The target is the CRISPR system Cms protein Csm2.

Target sequence: MEVNKMENLNKIVTQIPDPDWKIICGEGDIVSNFAKRLKLNSTQLRKFFDEVKQIEIEVKEKGWENVEGKLYLLIPSIKYAKARKLCSREFVYFIENSIKKINETENEEEKIKRFKNFVKIFEAIIAYHKYYEKKGD

Starting minibinder sequence: SEAERDLEELDRIYRRHRHRRSRRQRRFYYYFRERGGENAAALRAFARIFEEAEDEADFFRRFFLFIAENPDDPLRDALFRFLLAALDAD

Modelled complex:
Amino acid sequence: MEVNKMENLNKIVTQIPDPDWKIICGEGDIVSNFAKRLKLNSTQLRKFFDEVKQIEIEVKEKGWENVEGKLYLLIPSIKYAKARKLCSREFVYFIENSIKKINETENEEEKIKRFKNFVKIFEAIIAYHKYYEKKGD
Amino acid sequence: SEAERDLEELDRIYRRHRHRRSRRQRRFYYYFRERGGENAAALRAFARIFEEAEDEADFFRRFFLFIAENPDDPLRDALFRFLLAALDAD
């Protein structure tokens, strides 16, 4: 099943520039399958998501140039969490390759668009992860 | 009024279908009922999803698609925060 996780993750990352939400969240269950099999501490997932949401707010208030560095600082933070066994290789791959995809363009407006799409995908991951975590109460 | 009619239809759908919906799904009914007609499109989308979803997973998938495809940013953020709260309540 490791191959299926990485395959789904690659599909997610390649959608960042122009996502088809029906494929991502609906028909293919790409995000749902990634989130279902993701072994990740819920507290750490929410911590990183909250940090990403704070960056989103700051992009609106201060512009991309003033916050781009904070986005890159997520990488050492997530690698530190992985070294502490608080998140998986798959999550590190998602964060690193999403940031790479956002920066594959020189156009600031396109970077902002890709970042917003990344945030929405991250939201989907959070929701599905929470859903599959809360079974049996 | 149109808002009253929308709420009456939501109530009718809820009464008809609540027996096959989980506690988490039923919390959404109270959320939309309390907020009334603040967003008619969201209320009607919820009612349709509550009626038509095959199971709990399908319900949340359809609701998230509604959020993702048609975001008013403040509404989307509010609905997502509620979604997380509803999932935590159990």

All structures and all gains or losses in binding described here are computed predictions, and none has been checked by experiment.

The first design changes the starting binder by Arg24Gln + Arg61Val + Phe64Ile + Leu87Ile. Arg24 rests against the target's Tyr131, Arg61 against Cys25 and Gly26, Phe64 against Cys25, Glu123 and Ala124, and Leu87 against Lys130 and Tyr131. The result is a large predicted loss, with no reliable bound structure. Three changes introduce β-branched side chains, which may fit these helices poorly, but none can be singled out. The starting binder remains the template.

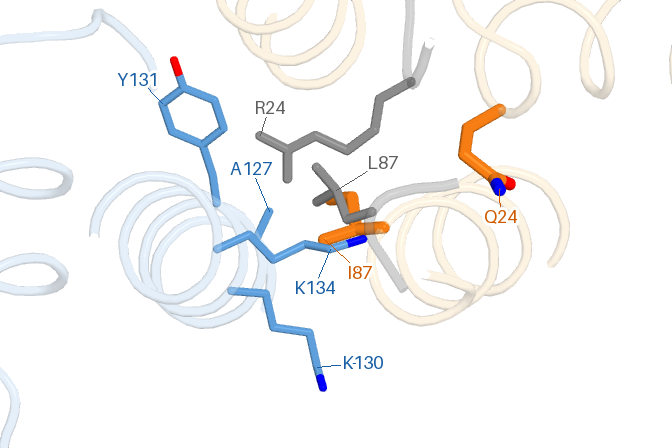
Leu87Ile and Arg24Gln with the target's Ala127, Lys130, Tyr131 and Lys134, showing old side chains in gray, new ones in orange and target residues in blue. Dashes in these pictures mark polar contacts in a single prediction; the description keeps to bonds found in a majority of the models.

Phe60Val alters a binder ring that lies against the target's Tyr131. On its own it brings a large predicted loss, and the binder cannot be placed with confidence. Valine is hydrophobic too, but probably too short to replace the aromatic contact.

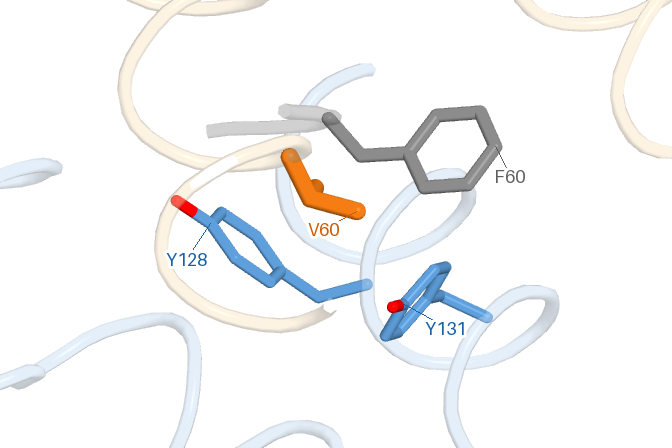
Phe60Val near the target's Tyr128 and Tyr131.

Next comes Arg24Asn + Phe64Tyr + Phe80Asp + Asp88Ser. Arg24 and Phe64 sit as before, Phe80 covers the target's Phe49, Glu123 and Ile126, and Asp88 forms a salt bridge to Lys130 and a backbone hydrogen bond to Lys134. Predicted binding suffers a large loss, leaving no dependable structure. Putting aspartate on a largely hydrophobic patch beside a glutamate is one plausible cause among several.

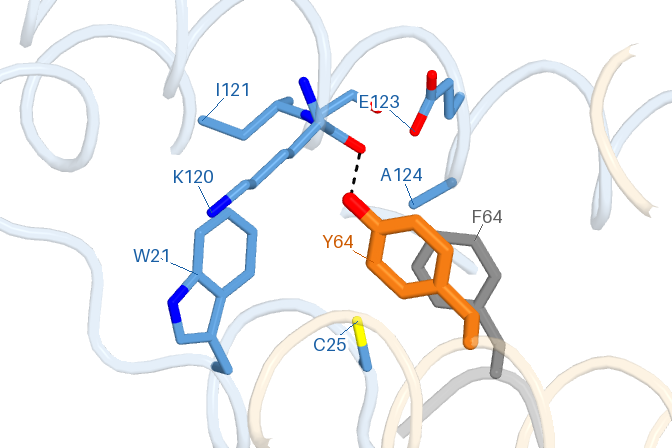
Phe64Tyr with the target's Trp21, Cys25, Lys120, Ile121, Glu123 and Ala124.

In Phe64Leu + Leu65Phe + Asp77Gly + Phe80Ser, both of those phenylalanines change again. So do Leu65, which touches the target's Trp21 and Cys25, and Asp77, which pairs with Lys53 while lying near the like-charged Glu123. This is another large predicted loss without a trustworthy complex. Glycine may weaken the helix and serine offers little hydrophobic surface, though the four effects cannot be separated.

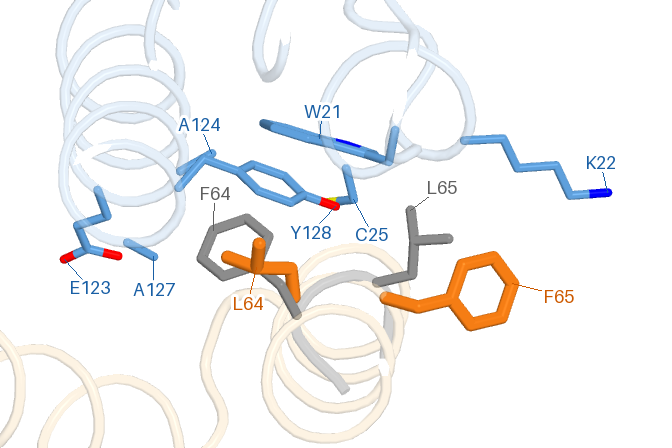
Phe64Leu and Leu65Phe among the target's Trp21, Lys22, Cys25, Glu123, Ala124, Ala127 and Tyr128.

Asp73Ser replaces a binder residue that forms a salt bridge with the target's Lys60. A large predicted loss follows, and the bound position becomes uncertain. The missing charge pair may matter, although there is no reliable structure to confirm that reading.

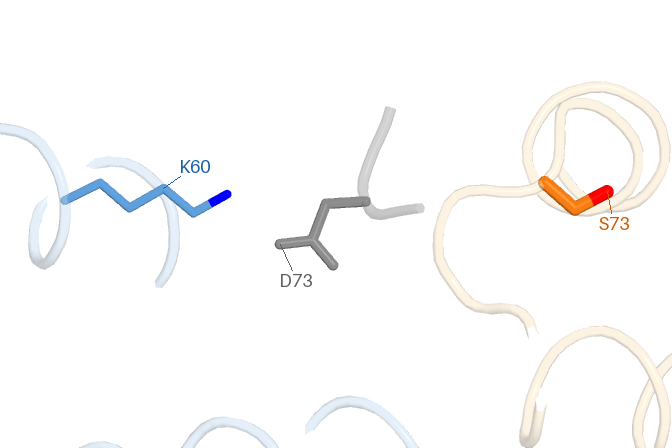
Asp73Ser, laid onto the template's pose, beside the target's Lys60.

Phe64Leu is now tried alone, at the position facing the target's Cys25, Glu123 and Ala124. It gives a large predicted gain and becomes the template. Leucine keeps Cys25 and Ala124, leaves Glu123, and reaches Ala127 and Tyr128. The binder's Leu87 also meets Ala127, while Arg61 loses Cys25. A smaller, flexible hydrophobic side chain probably seats better here than a rigid ring. This change was also part of a losing design, so a combination's result says little about any one member.

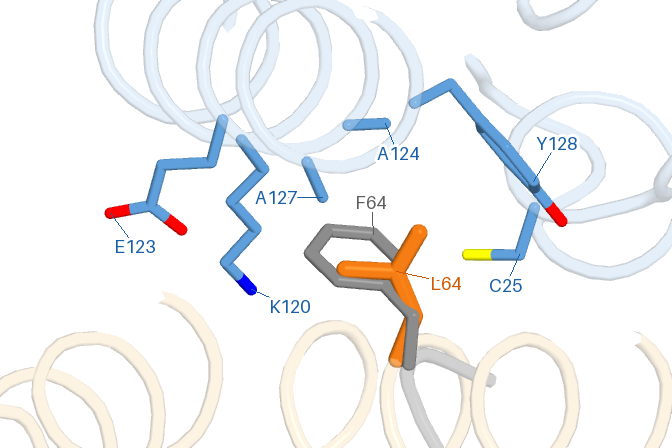
Phe64Leu with the target's Cys25, Lys120, Glu123, Ala124, Ala127 and Tyr128.

The new template receives Arg23Glu + Ile67Met + Asp88Glu + Ala89Pro. Of these residues, only Asp88 makes a steady contact, its salt bridge to the target's Lys130. The prediction is a gain, and all four changes are carried forward. Glu88 keeps the bridge and also lies against Lys130, Pro89 grazes Lys130 and Lys134, and Glu23 and Met67 stay out of contact. Elsewhere, Leu64 loses the target's Ala124 and Glu69 loosens from Trp21. Glutamate's extra reach may help, but its share is not isolated.

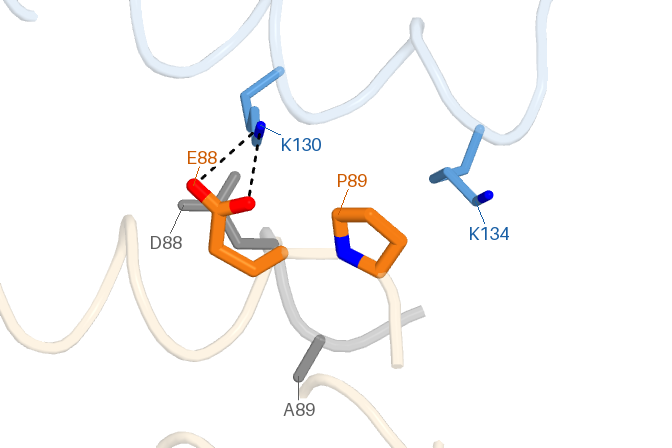
Asp88Glu and Ala89Pro beside the target's Lys130 and Lys134.

Phe60His returns to the binder ring that meets the target's Tyr131. The outcome is a predicted loss. Histidine touches Ala127 and Tyr128 as well as Tyr131, but the binder's Leu65 loses Lys22, Leu84 loses Ile126, and Asp73 comes near the target's like-charged Glu56. Taken with the valine result, this suggests that the position needs both size and hydrophobicity.

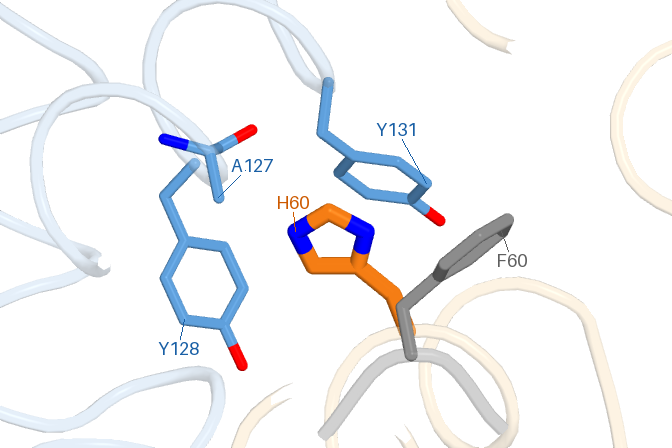
Phe60His with the target's Ala127, Tyr128 and Tyr131.

Another design combines Arg24Gln + Glu69Arg + Asp73Glu + Phe80Thr. In this template Arg24 lies along the target's Tyr131 and hydrogen-bonds to its backbone, Glu69 and Asp73 only brush Trp21 and Lys60 respectively, and Phe80 covers Phe49, Glu123 and Ile126. The predicted loss is large, and the binder shifts position. Gln24 makes no lasting contact, Arg69 sits against the like-charged Lys22, Glu73 pairs with Lys60, and Thr80 hydrogen-bonds to Lys53. The binder's Phe60 loses Tyr131, and Leu64 exchanges Ala127 and Tyr128 for Ala124. The new polar contacts apparently cannot repay the disrupted packing.

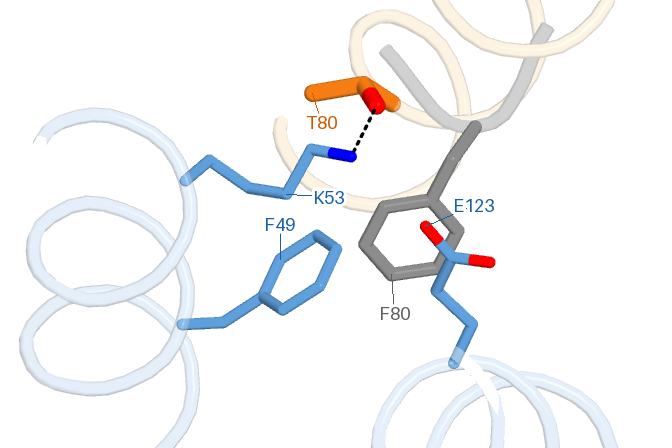
Phe80Thr with the target's Phe49, Lys53 and Glu123, the old binder laid onto the new pose.

Asn70Ser changes a binder loop residue with no persistent target contact. Predicted binding is essentially unchanged, so the template keeps asparagine. Serine just skims the target's Lys120. The binder's Phe60 picks up Ala127 and Tyr128, while Arg24 loses its hydrogen bond and Leu65 loses Cys25, small rearrangements that may cancel out.

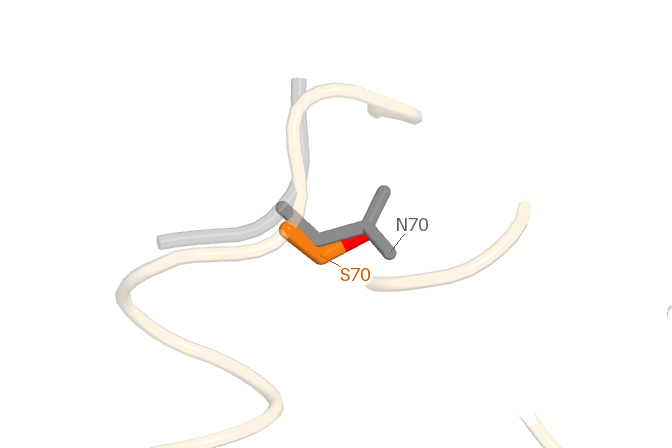
Asn70Ser, with no target residue close enough to be drawn.

Glu56Ala + Ala68Ser + Asp73Asn + Glu88Lys follows. The binder's Glu56 touches and hydrogen-bonds to the target's Tyr131, and Ala68 sits against Trp21 with a backbone hydrogen bond to Lys120. Asp73 lightly touches Lys60, and Glu88 pairs with Lys130. The calculation returns a large loss and no credible complex. Losing the side-chain hydrogen bond and setting lysine opposite Lys130 could both contribute.

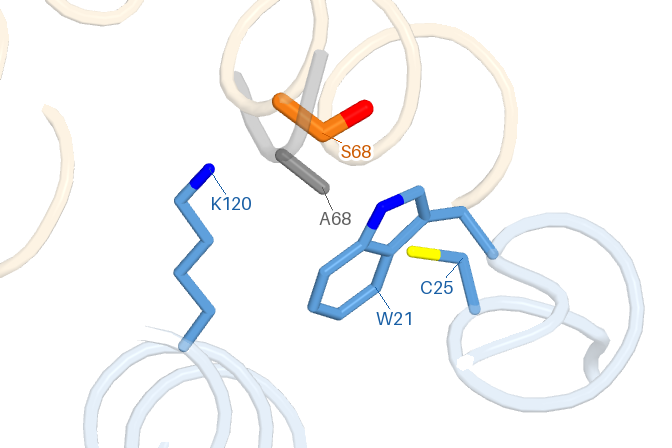
Ala68Ser, laid onto the template's pose, near the target's Trp21, Cys25 and Lys120.

Arg24Gln + Leu65Arg + Ala68His + Pro89Leu involves several parts of the interface. Arg24 holds the target's Tyr131, Leu65 meets Trp21, Lys22 and Cys25, Ala68 lies by Trp21 and Lys120, and Pro89 grazes Lys130 and Lys134. A large loss is predicted, with the binder's placement unresolved. Arginine may be repelled by Lys22, and histidine may crowd a space that alanine fits, but neither is tested alone.

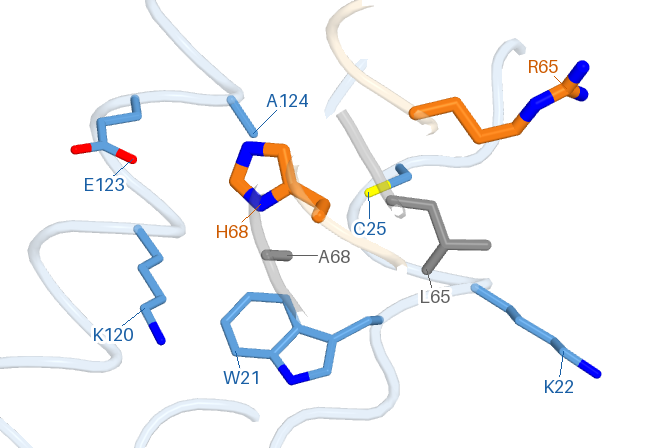
Ala68His and Leu65Arg with the target's Trp21, Lys22, Cys25, Lys120, Glu123 and Ala124.

Phe32Val alters a residue in the binder's second helix that has no regular contact with the target. It produces a predicted loss. Valine makes no steady contact either, so the interface does not explain the result. The ring may help support the binder's own fold.

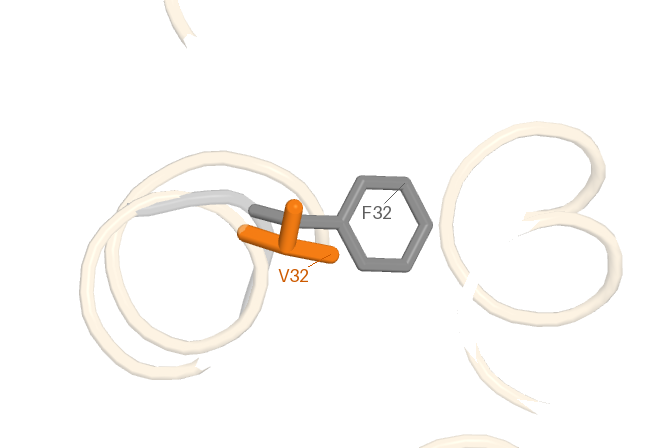
Phe32Val, with no target residue near enough to be shown.

The next design is Ala57Ser + Glu69Thr + Asp77Gln + Phe80Tyr. Ala57 touches the target's Glu27 and Tyr131, and Glu69 brushes Trp21. Asp77 pairs with Lys53 near the target's acidic Glu56 and Glu123, and Phe80 occupies its usual patch. Together the changes give a large predicted loss. Ser57 hydrogen-bonds to Glu27, Thr69 rests on Trp21, and Gln77 hydrogen-bonds to the target's Lys53 and Glu56. Tyr80 keeps Phe49 and Glu123, but both it and the binder's Leu84 lose Ile126. The added hydrogen bonds seem a poor exchange for that hydrophobic contact and the salt bridge.

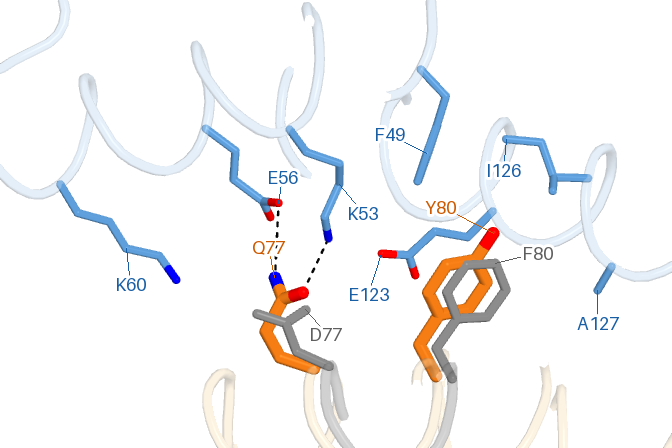
Phe80Tyr and Asp77Gln with the target's Phe49, Lys53, Glu56, Lys60, Glu123, Ile126 and Ala127.

Ala57Met + Asp77Gln + Phe80Met + Glu88Trp revisits three of those positions and adds Glu88, the partner of the target's Lys130. Here the prediction is a loss. Met57 extends to the target's Tyr128 and Tyr132, and Trp88 spreads over Leu45, Arg46, Ile126 and Lys130. However, Met80 retains only Glu123, Gln77 hydrogen-bonds to the target's Glu56 rather than pairing with Lys53, and the bridge to Lys130 is gone. Broader contact probably fails to offset the missing ring and charge pairs.

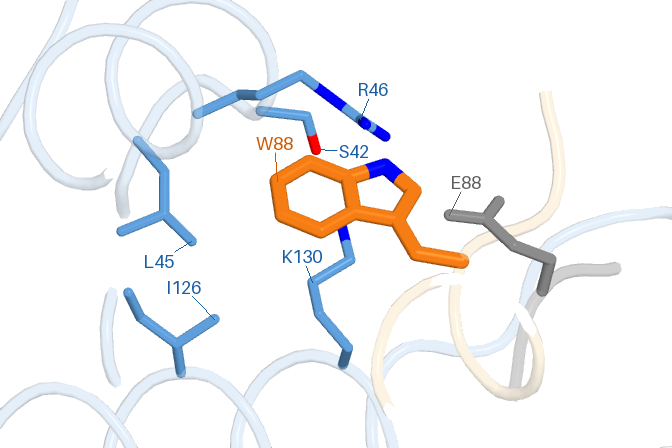
Glu88Trp with the target's Ser42, Leu45, Arg46, Ile126 and Lys130.

Glu56Lys + Ala57Glu + Leu64Glu + Glu88Lys changes the charge at each position. The binder's Glu56 and Ala57 both meet the target's Tyr131, Ala57 also touches Glu27, Leu64 sits among Cys25, Ala127 and Tyr128, and Glu88 pairs with Lys130. The design shows a large predicted loss and yields no convincing bound structure. In the template's arrangement, it would put a charge on a hydrophobic patch and like charges beside Glu27 and Lys130, any of which could contribute.

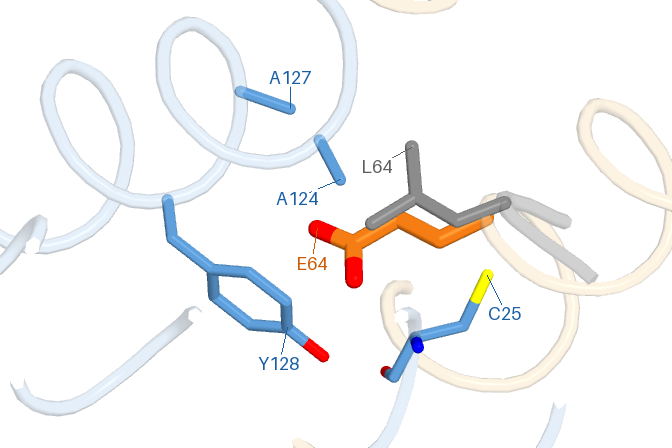
Leu64Glu, laid onto the template's pose, with the target's Cys25, Ala124, Ala127 and Tyr128.

The best design is therefore the template carrying Arg23Glu + Phe64Leu + Ile67Met + Asp88Glu + Ala89Pro. It shows a large predicted gain over the start and has a confidently modelled interface.

Final sequence: SEAERDLEELDRIYRRHRHRRSERQRRFYYYFRERGGENAAALRAFARIFEEAEDEADFFRRFLLFMAENPDDPLRDALFRFLLAALEPD

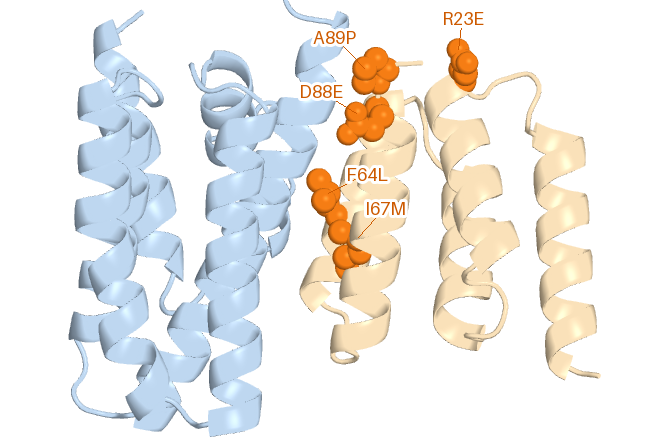
The whole final complex, with the target in pale blue, the binder in pale orange and side chains that differ from the start as orange spheres.

Against Csm2, the predictions favor hydrophobic side chains of well-matched size on the binder's fourth and fifth helices. The clearest preferences are leucine at position 64, facing the target's Cys25, Ala127 and Tyr128, and phenylalanine at position 60, against Tyr131. Phe80 over the target's Phe49 and Ile126 also appears valuable, as do Leu65 and the small Ala68 by Trp21, though these were only changed in combinations. The binder's Arg24, Glu56, Ala57 and Leu87 help enclose Tyr131, while Leu83 and Leu84 cover Ala127 and Ile126.

Around this center, the predictions favor acidic binder residues opposite the target's lysines: Asp77 at Lys53, Glu88 at Lys130 and, more tentatively, Asp73 near Lys60, a contact that is faint in the best design. They argue against putting polar or charged groups on the hydrophobic patches, placing positive charges beside those lysines, and shrinking Phe32 even though it lies outside the interface. Extra contacts alone are no assurance of a predicted gain.